Reshaping a minibinder against a DUF488 protein

The target was a DUF488 domain-containing protein from Agathobacter rectalis. Its site spanned helices, loops and a little strand, mixing aromatic side chains with many lysines.

Target sequence: MALKEIKTGYFAKTKVYSDNGYRPYSISRITPKGCKCGEIKDLAPSWELLKGYKNGMITSGDYTSKYWQMLSSKDVEILLKEKLITLTPEEKGIVLLCYEKNPEDCHRSILASYCNQKFNMKIEEYDLQKDKNINKDEDKDEYEQIELDL

The starting binder, 65 residues forming two helices: NRSNMTPEEKEKEIREIFQFFLQEMREYMDYVEELEEQGEKSDFEEEDIEEMIREFLDLVKKVLN

The predicted pose of the binder on its target:
């Protein structure tokens, strides 16, 4: 069984990800209709959580804790692994998408930290600069993934 | 949701919902602009805008009720 990767990214680069072997999935409340991607809506933050953070009613640390609580109420590991098992042998992994260009402005970086800590995953933001320079064999270090137990 | 919000509290909440809506619109427009810069036809969809407006209206409705 080939090991599959999980990356994070943003909607405007969806074609880059899919062209490089990563199946895209939205984790936003609203997914652009024209975006060629799937959805994992259970991973999107609730309106209540977003309002508190965006309005300055809670700190970024409080937001992180509350989003972790939301994730803890869900079967996050199963949600992600169910997508990985659907990949073709040619696909390298999946990429989880939000709108924000900077991953630190988006819940996707928090989700990555949660999964890395709770499930020993190696999720990180897609390195767009690396693809410009090495599109072939030099991506081996980017094969940080979940080993599938079948 | 708190029951018996004062009119002033309701107005403040609606203004916060509106600011969130404006931020969502800005993020969506940035997405469309970046796609256009990549040489793709615009993926602008009126349905995306309509969904964001519906979300805004639903949140406002909850405050008013």
């Amino acid at each position: 069984m080939a090991l599959k990767e999980i990356k994070t990214g943003y909607f405007a680069k969806t074609k880059v990800y899919s062209d490089n072997g990563y199946r895209p999935y939205s984790i936003s409340r609203i997914t652009p209709k024209g975006c060629k991607c799937g959805e994992i809506k259970d991973l999107a933050p609730s309106w209540e959580l977003l309002k508190g953070y965006k309005n300055g009613m809670i700190t970024s640390g409080d937001y992180t804790s509350k989003y972790w609580q939301m994730l803890s109420s869900k079967d996050v590991e199963i949600l992600l692994k169910e997508k990985l098992i659907t990949l073709t042998p040619e696909e390298k992994g999946i990429v989880l998408l939000c709108y924000e260009k900077n991953p630190e402005d988006c819940h996707r970086s928090i989700l990555a930290s949660y999964c890395n800590q709770k499930f020993n995953m190696k999720i990180e933001e897609y390195d767009l600069q690396k693809d410009k320079n090495i599109n072939k064999d030099e991506d081996k270090d980017e094969y940080e993934q979940i080993e599938l137990d079948l | 949701n708190r029951s018996n919000m004062t009119p002033e509290e309701k107005e403040k909440e609606i203004r916060e919902i509106f600011q969130f809506f404006l931020q969502e619109m800005r993020e969506y427009m940035d997405y469309v602009e970046e796609l256009e810069e990549q040489g793709e036809k615009s993926d602008f969809e009126e349905e995306d805008i309509e969904e964001m407006i519906r979300e805004f209206l639903d949140l406002v409705k909850k405050v008013l009720n």

All structures and binding effects here were inferred by computation rather than observed. Target residues are always labelled as such; the rest belong to the binder.

The first mutant, E24D, shortened a first-helix glutamate that grazed target R29. E24D — predicted call: no difference. The aspartate formed a salt bridge with that arginine, apparently for little net gain, and the starting design remained the running best.

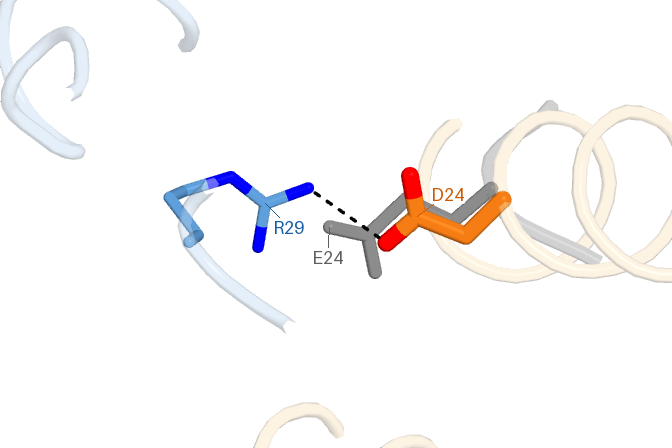
E24D beside target R29, with the old side chain gray, the new one orange and target residues blue. Each close-up shows one of several predicted models, with close polar atoms joined by dashes; the text follows the consensus of the predictions, so the two can differ.

Y31V/M52R replaced a tyrosine nestled against target F11, A12, P32 and Y99, and a methionine touching target I30. Think of the pair as a large downgrade to predicted binding. No reliable pose emerged; losing the ring or putting charge beside a nonpolar residue could each have been responsible.

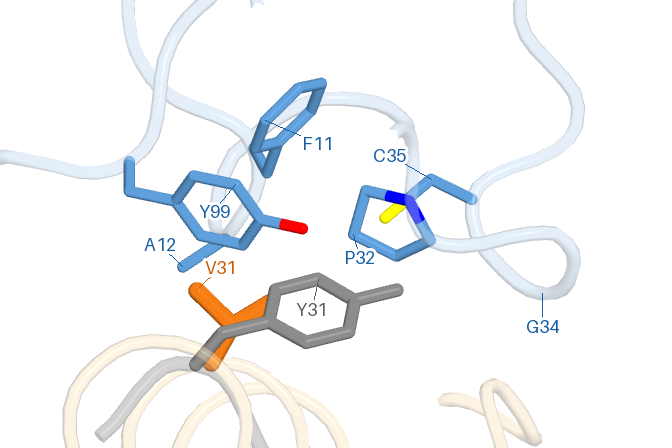
Y31V among target F11, A12, P32 and Y99.

I17M/E27G changed an isoleucine against target W47 and a glutamate against target Y99 and E100. Note: this was expected to weaken the complex greatly. The binder could not be placed with confidence. Glycine may have destabilized the helix, though neither substitution was tested alone.

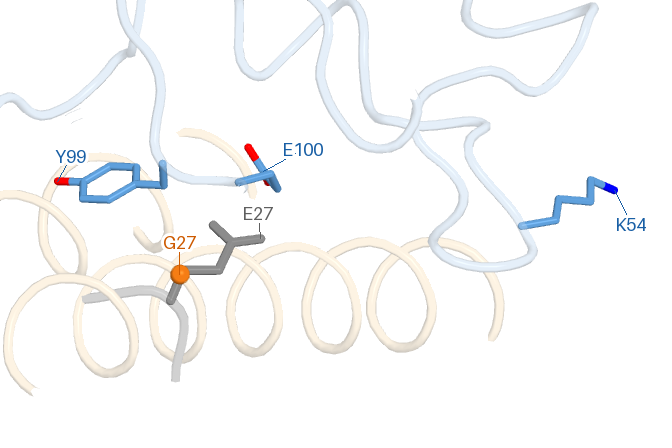
E27G near target K54, Y99 and E100.

Y31L/E47D altered the tyrosine beside target F11 and a glutamate touching target K33. The double mutation compromised predicted affinity. L31 kept the tyrosine's neighbors and added target C35, but D47 lost its contact and E34 its hydrogen bond to target Y10. Leucine may have fitted less well than a flat ring.

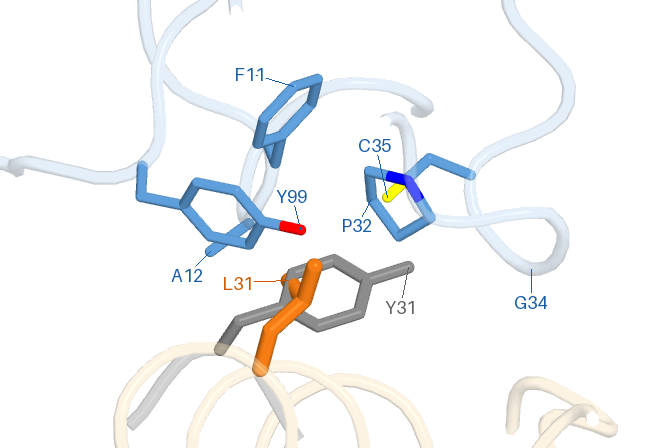
Y31L among target F11, A12, P32, C35 and Y99.

E16D shortened a glutamate hydrogen-bonded to target N55. Here's the takeaway: modelled binding held steady. D16 only brushed that asparagine, while E27 gained a salt bridge to target K54, so the hydrogen bond seemed dispensable or easily offset.

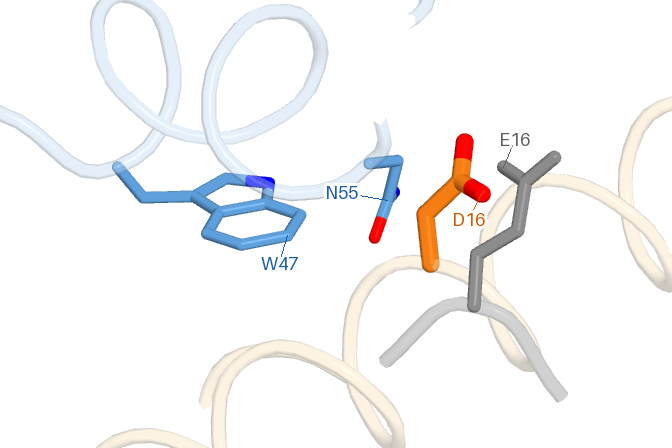
E16D near target W47 and N55.

Y31F/D48S removed the hydroxyl from the ring beside target Y99 and replaced an aspartate lying against target P32 and K33. Y31F/D48S — predicted call: worse. F31 lost target Y99, and S48 kept only the hydrogen bond to the backbone of target K33. Looser packing at either position could explain the decline.

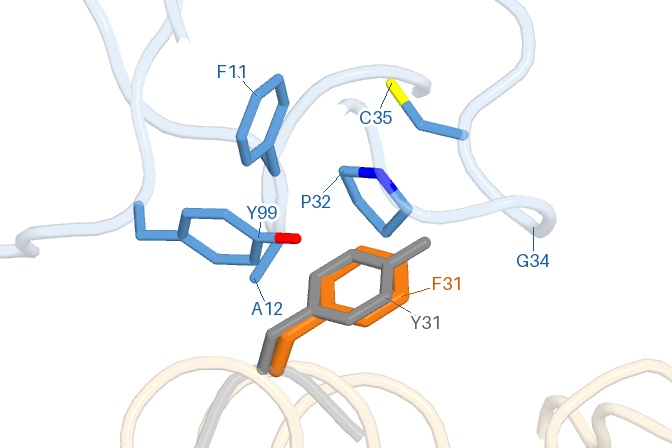
Y31F among target F11, A12, P32 and Y99.

F44Y added a hydroxyl to a loop phenylalanine that had no lasting contact with the target. Think of F44Y as an upgrade to predicted binding; it became the running best. Y44 settled against target K33 and G34, and Q38 gained a hydrogen bond to target K13. The more polar ring plausibly suited this stretch of lysine and backbone.

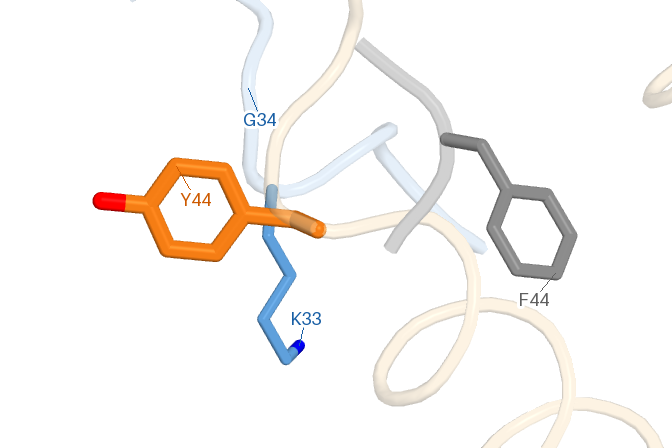
F44Y beside target K33 and G34, with the old binder laid onto the new pose.

On that background, E27D shortened a glutamate that paired with target K54 but lay near the like charge of target E100. Note: E27D was expected to leave the complex about as stable. D27 touched target Y99 and kept both the attraction and the repulsion, probably preserving their balance.

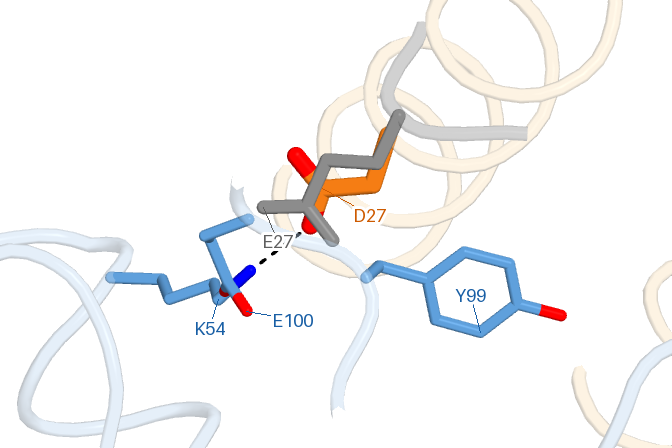
E27D near target K54, Y99 and E100.

L35V/D48Y changed a leucine skimming target A12 and the aspartate at target P32 and K33. The double mutation spared predicted affinity. V35 met target A12, while Y48 gave up the backbone hydrogen bond and leaned on target I30 and Y99. New packing may have repaid the loss.

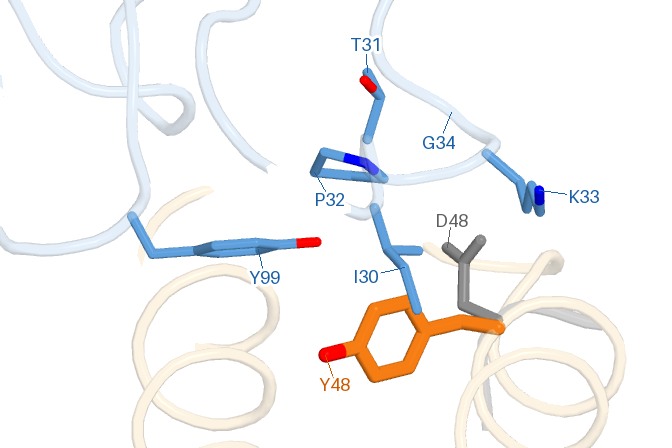
D48Y among target I30, P32, K33 and Y99.

E16Q/E24Q neutralized two glutamates, one hydrogen-bonded to target N55, the other by then salt-bridged to target R29. Here's the takeaway: computed binding hardly moved. Q16 made a backbone hydrogen bond with target N55 and reached target M57, while Q24 grazed target W47. Neither charge appeared essential.

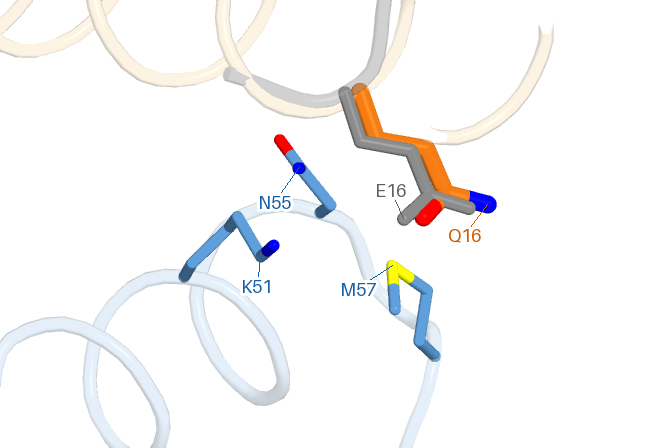
E16Q near target K51, N55 and M57.

E16D/Y31H changed the glutamate at target N55 and the tyrosine at target F11, A12, P32 and Y99. E16D/Y31H — predicted call: worse. Both new residues kept those partners, so their contacts offered little explanation. Since E16D alone had been neutral earlier, the smaller, more polar histidine was the likelier cause.

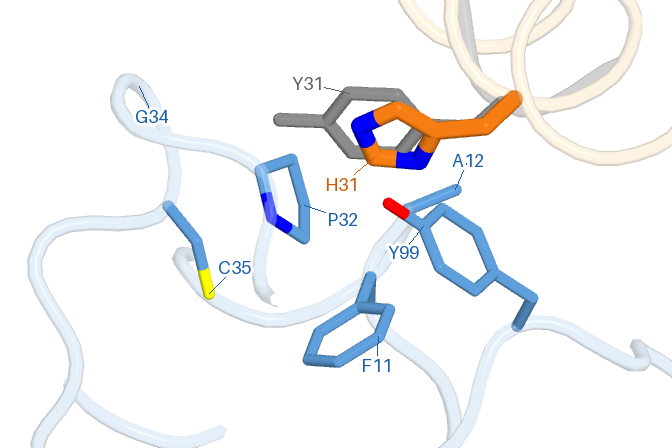
Y31H among target F11, A12, P32 and Y99.

F20E/Y31W replaced a phenylalanine resting on target R29, W47, L50 and K54, and enlarged the ring beside target F11. Think of this as a severe downgrade to modelled binding. No dependable pose was found. Burying a carboxylate against nonpolar groups is costly, and tryptophan may also have been too bulky.

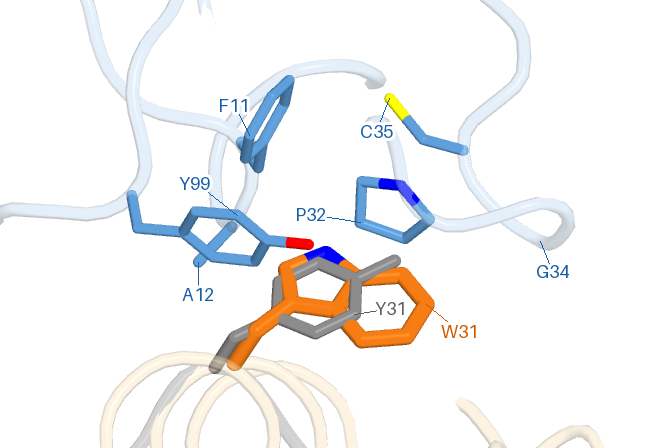
Y31W among target F11, A12, P32 and Y99.

Y28S/E40K removed a ring touching target Y99 and reversed a loop charge at the fringe of target K15. Note: the pair was expected to weaken the complex sharply. The pose was uncertain, leaving lost aromatic packing and repulsion between lysines as possible causes.

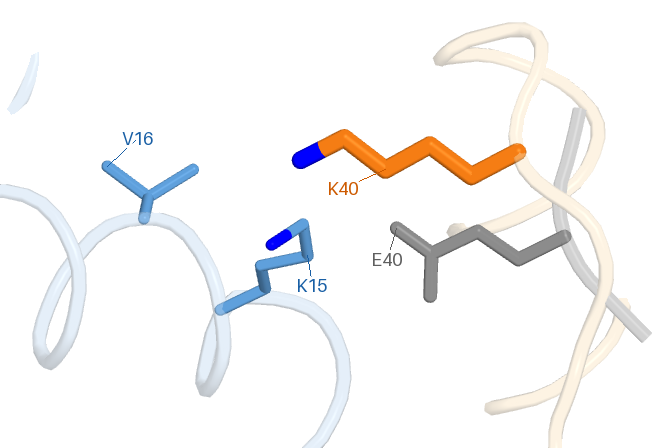
E40K near target K15 and V16.

R15M/E34N changed an arginine with no stable target contact and a glutamate that hydrogen-bonded to target Y10, touched target A12 and salt-bridged to target K13. The double mutation badly compromised predicted affinity. M15 stayed off the interface, and N34 retained only target A12. Losing negative charge near the lysine may have mattered, although an effect of R15M on the binder itself could not be excluded.

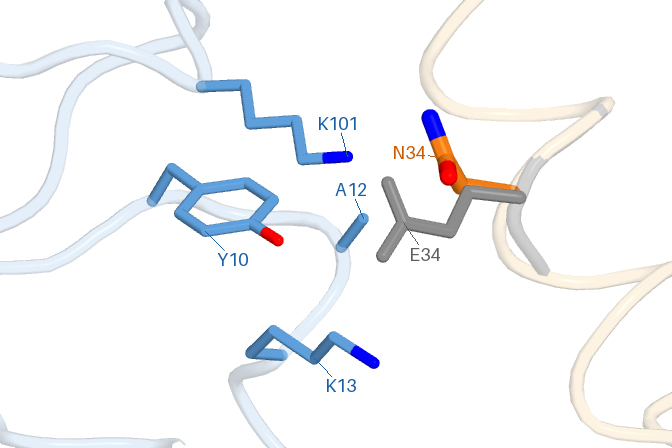
E34N near target Y10, A12, K13 and K101.

F20L/Q23H changed the phenylalanine on target R29, W47, L50 and K54, and a glutamine touching target K54. Here's the takeaway: predicted binding improved, and both substitutions joined F44Y in the running best. L20 exchanged target R29 for target K51, while H23 added a hydrogen bond to the backbone of target K54. Together they may have seated the binder better along this target helix.

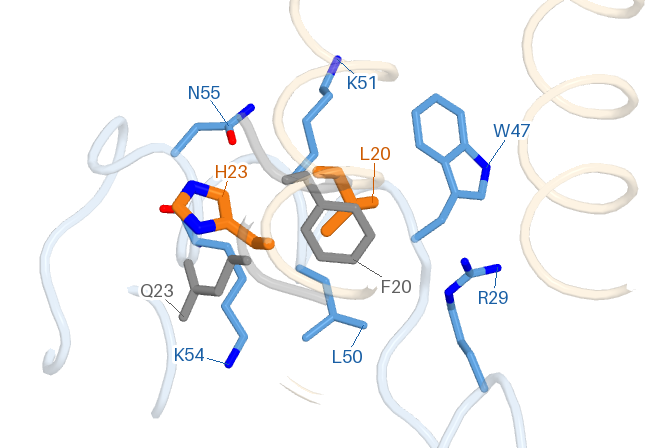
F20L/Q23H among target R29, W47, L50, K51, K54 and N55.

E24L/E34D replaced the glutamate paired with target R29 and shortened the one engaging target Y10, A12 and K13. E24L/E34D — predicted call: better, and both were carried forward. L24 and F21 now lay against target W47, while D34 touched only target A12. Nonpolar cover for the tryptophan plausibly outweighed the lost polar bonds, and aspartate, unlike asparagine, kept a negative charge near the target's lysines.

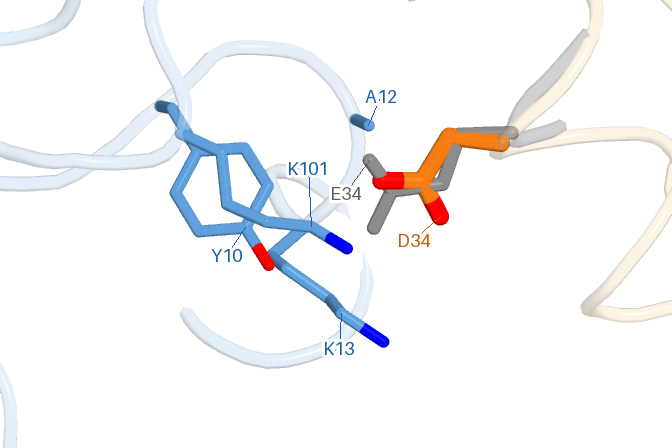
E34D near target Y10, A12, K13 and K101.

E27D/E50A shortened the acid beside target K54, Y99 and E100 and removed a second-helix charge outside the interface. Think of it as neutral for predicted binding. D27 kept the same partners and A50 found none, which probably explained the tie.

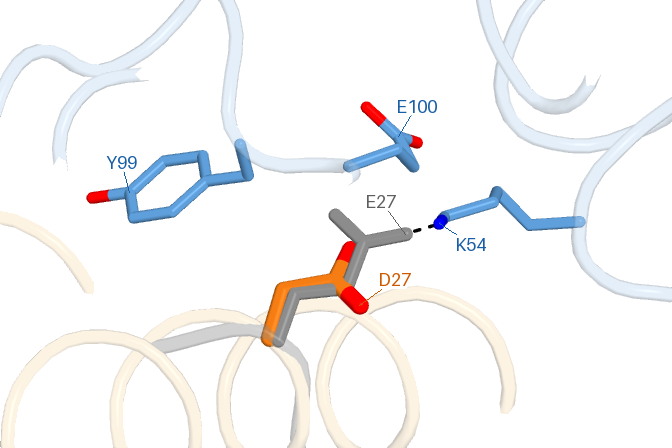
E27D beside target K54, Y99 and E100.

N4H/F56M changed a loop residue and a second-helix residue, neither in persistent contact with the target. Note: the complex was expected to be about as strong as before. M56 reached target W47 as F21 lost it, suggesting an even exchange.

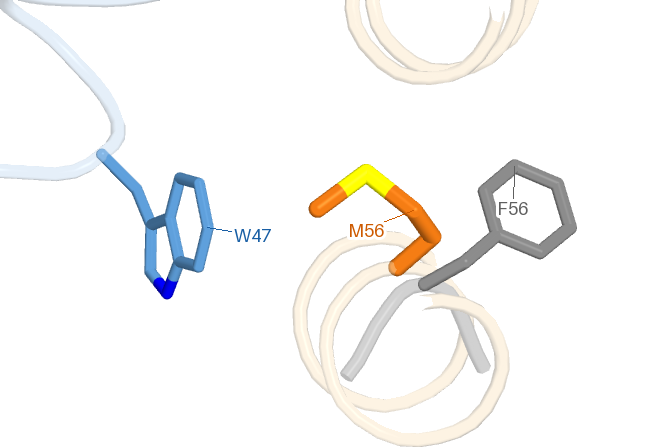
F56M beside target W47.

The best design overall carried F20L/Q23H/E24L/E34D/F44Y. It was predicted to bind far better than the start, with a confidently modelled interface.

Final sequence: NRSNMTPEEKEKEIREIFQLFLHLMREYMDYVEDLEEQGEKSDYEEEDIEEMIREFLDLVKKVLN

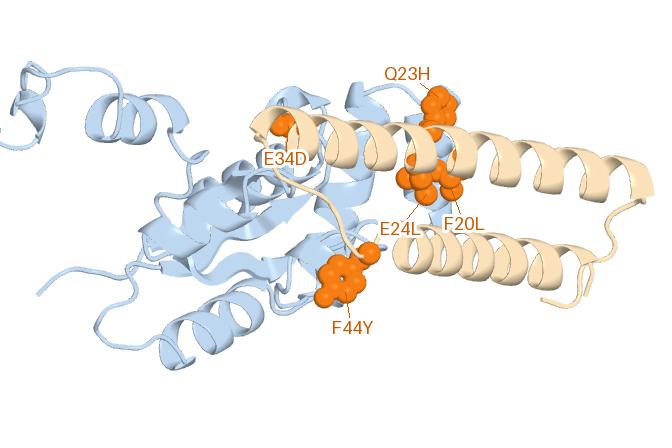
The final complex, with the target pale blue, the binder pale orange and side chains that differ from the start as orange spheres.

The predictions favored a first helix spanning two nonpolar patches. At one, Y31 sat against target F11, A12, P32, C35 and Y99, with Y28 alongside. Every mutant replacing either tyrosine fared worse, though each carried a second substitution. At the other, L20, F21 and L24, joined by L59 from the second helix, covered target W47, while H23 hydrogen-bonded to the backbone of target K54.

Around these patches, the favored design kept acids at 27 and 34 near target lysines, with either length tolerated, and a tyrosine at 44 against target K33 and G34. Positions 4, 16, 50 and 56 accepted the substitutions tried. The predictions argued against replacing Y31 and, with the caution that paired substitutions require, against an acid at 20, glycine at 27, serine at 28, a neutral amide at 34, or positive charge at 40 or 52.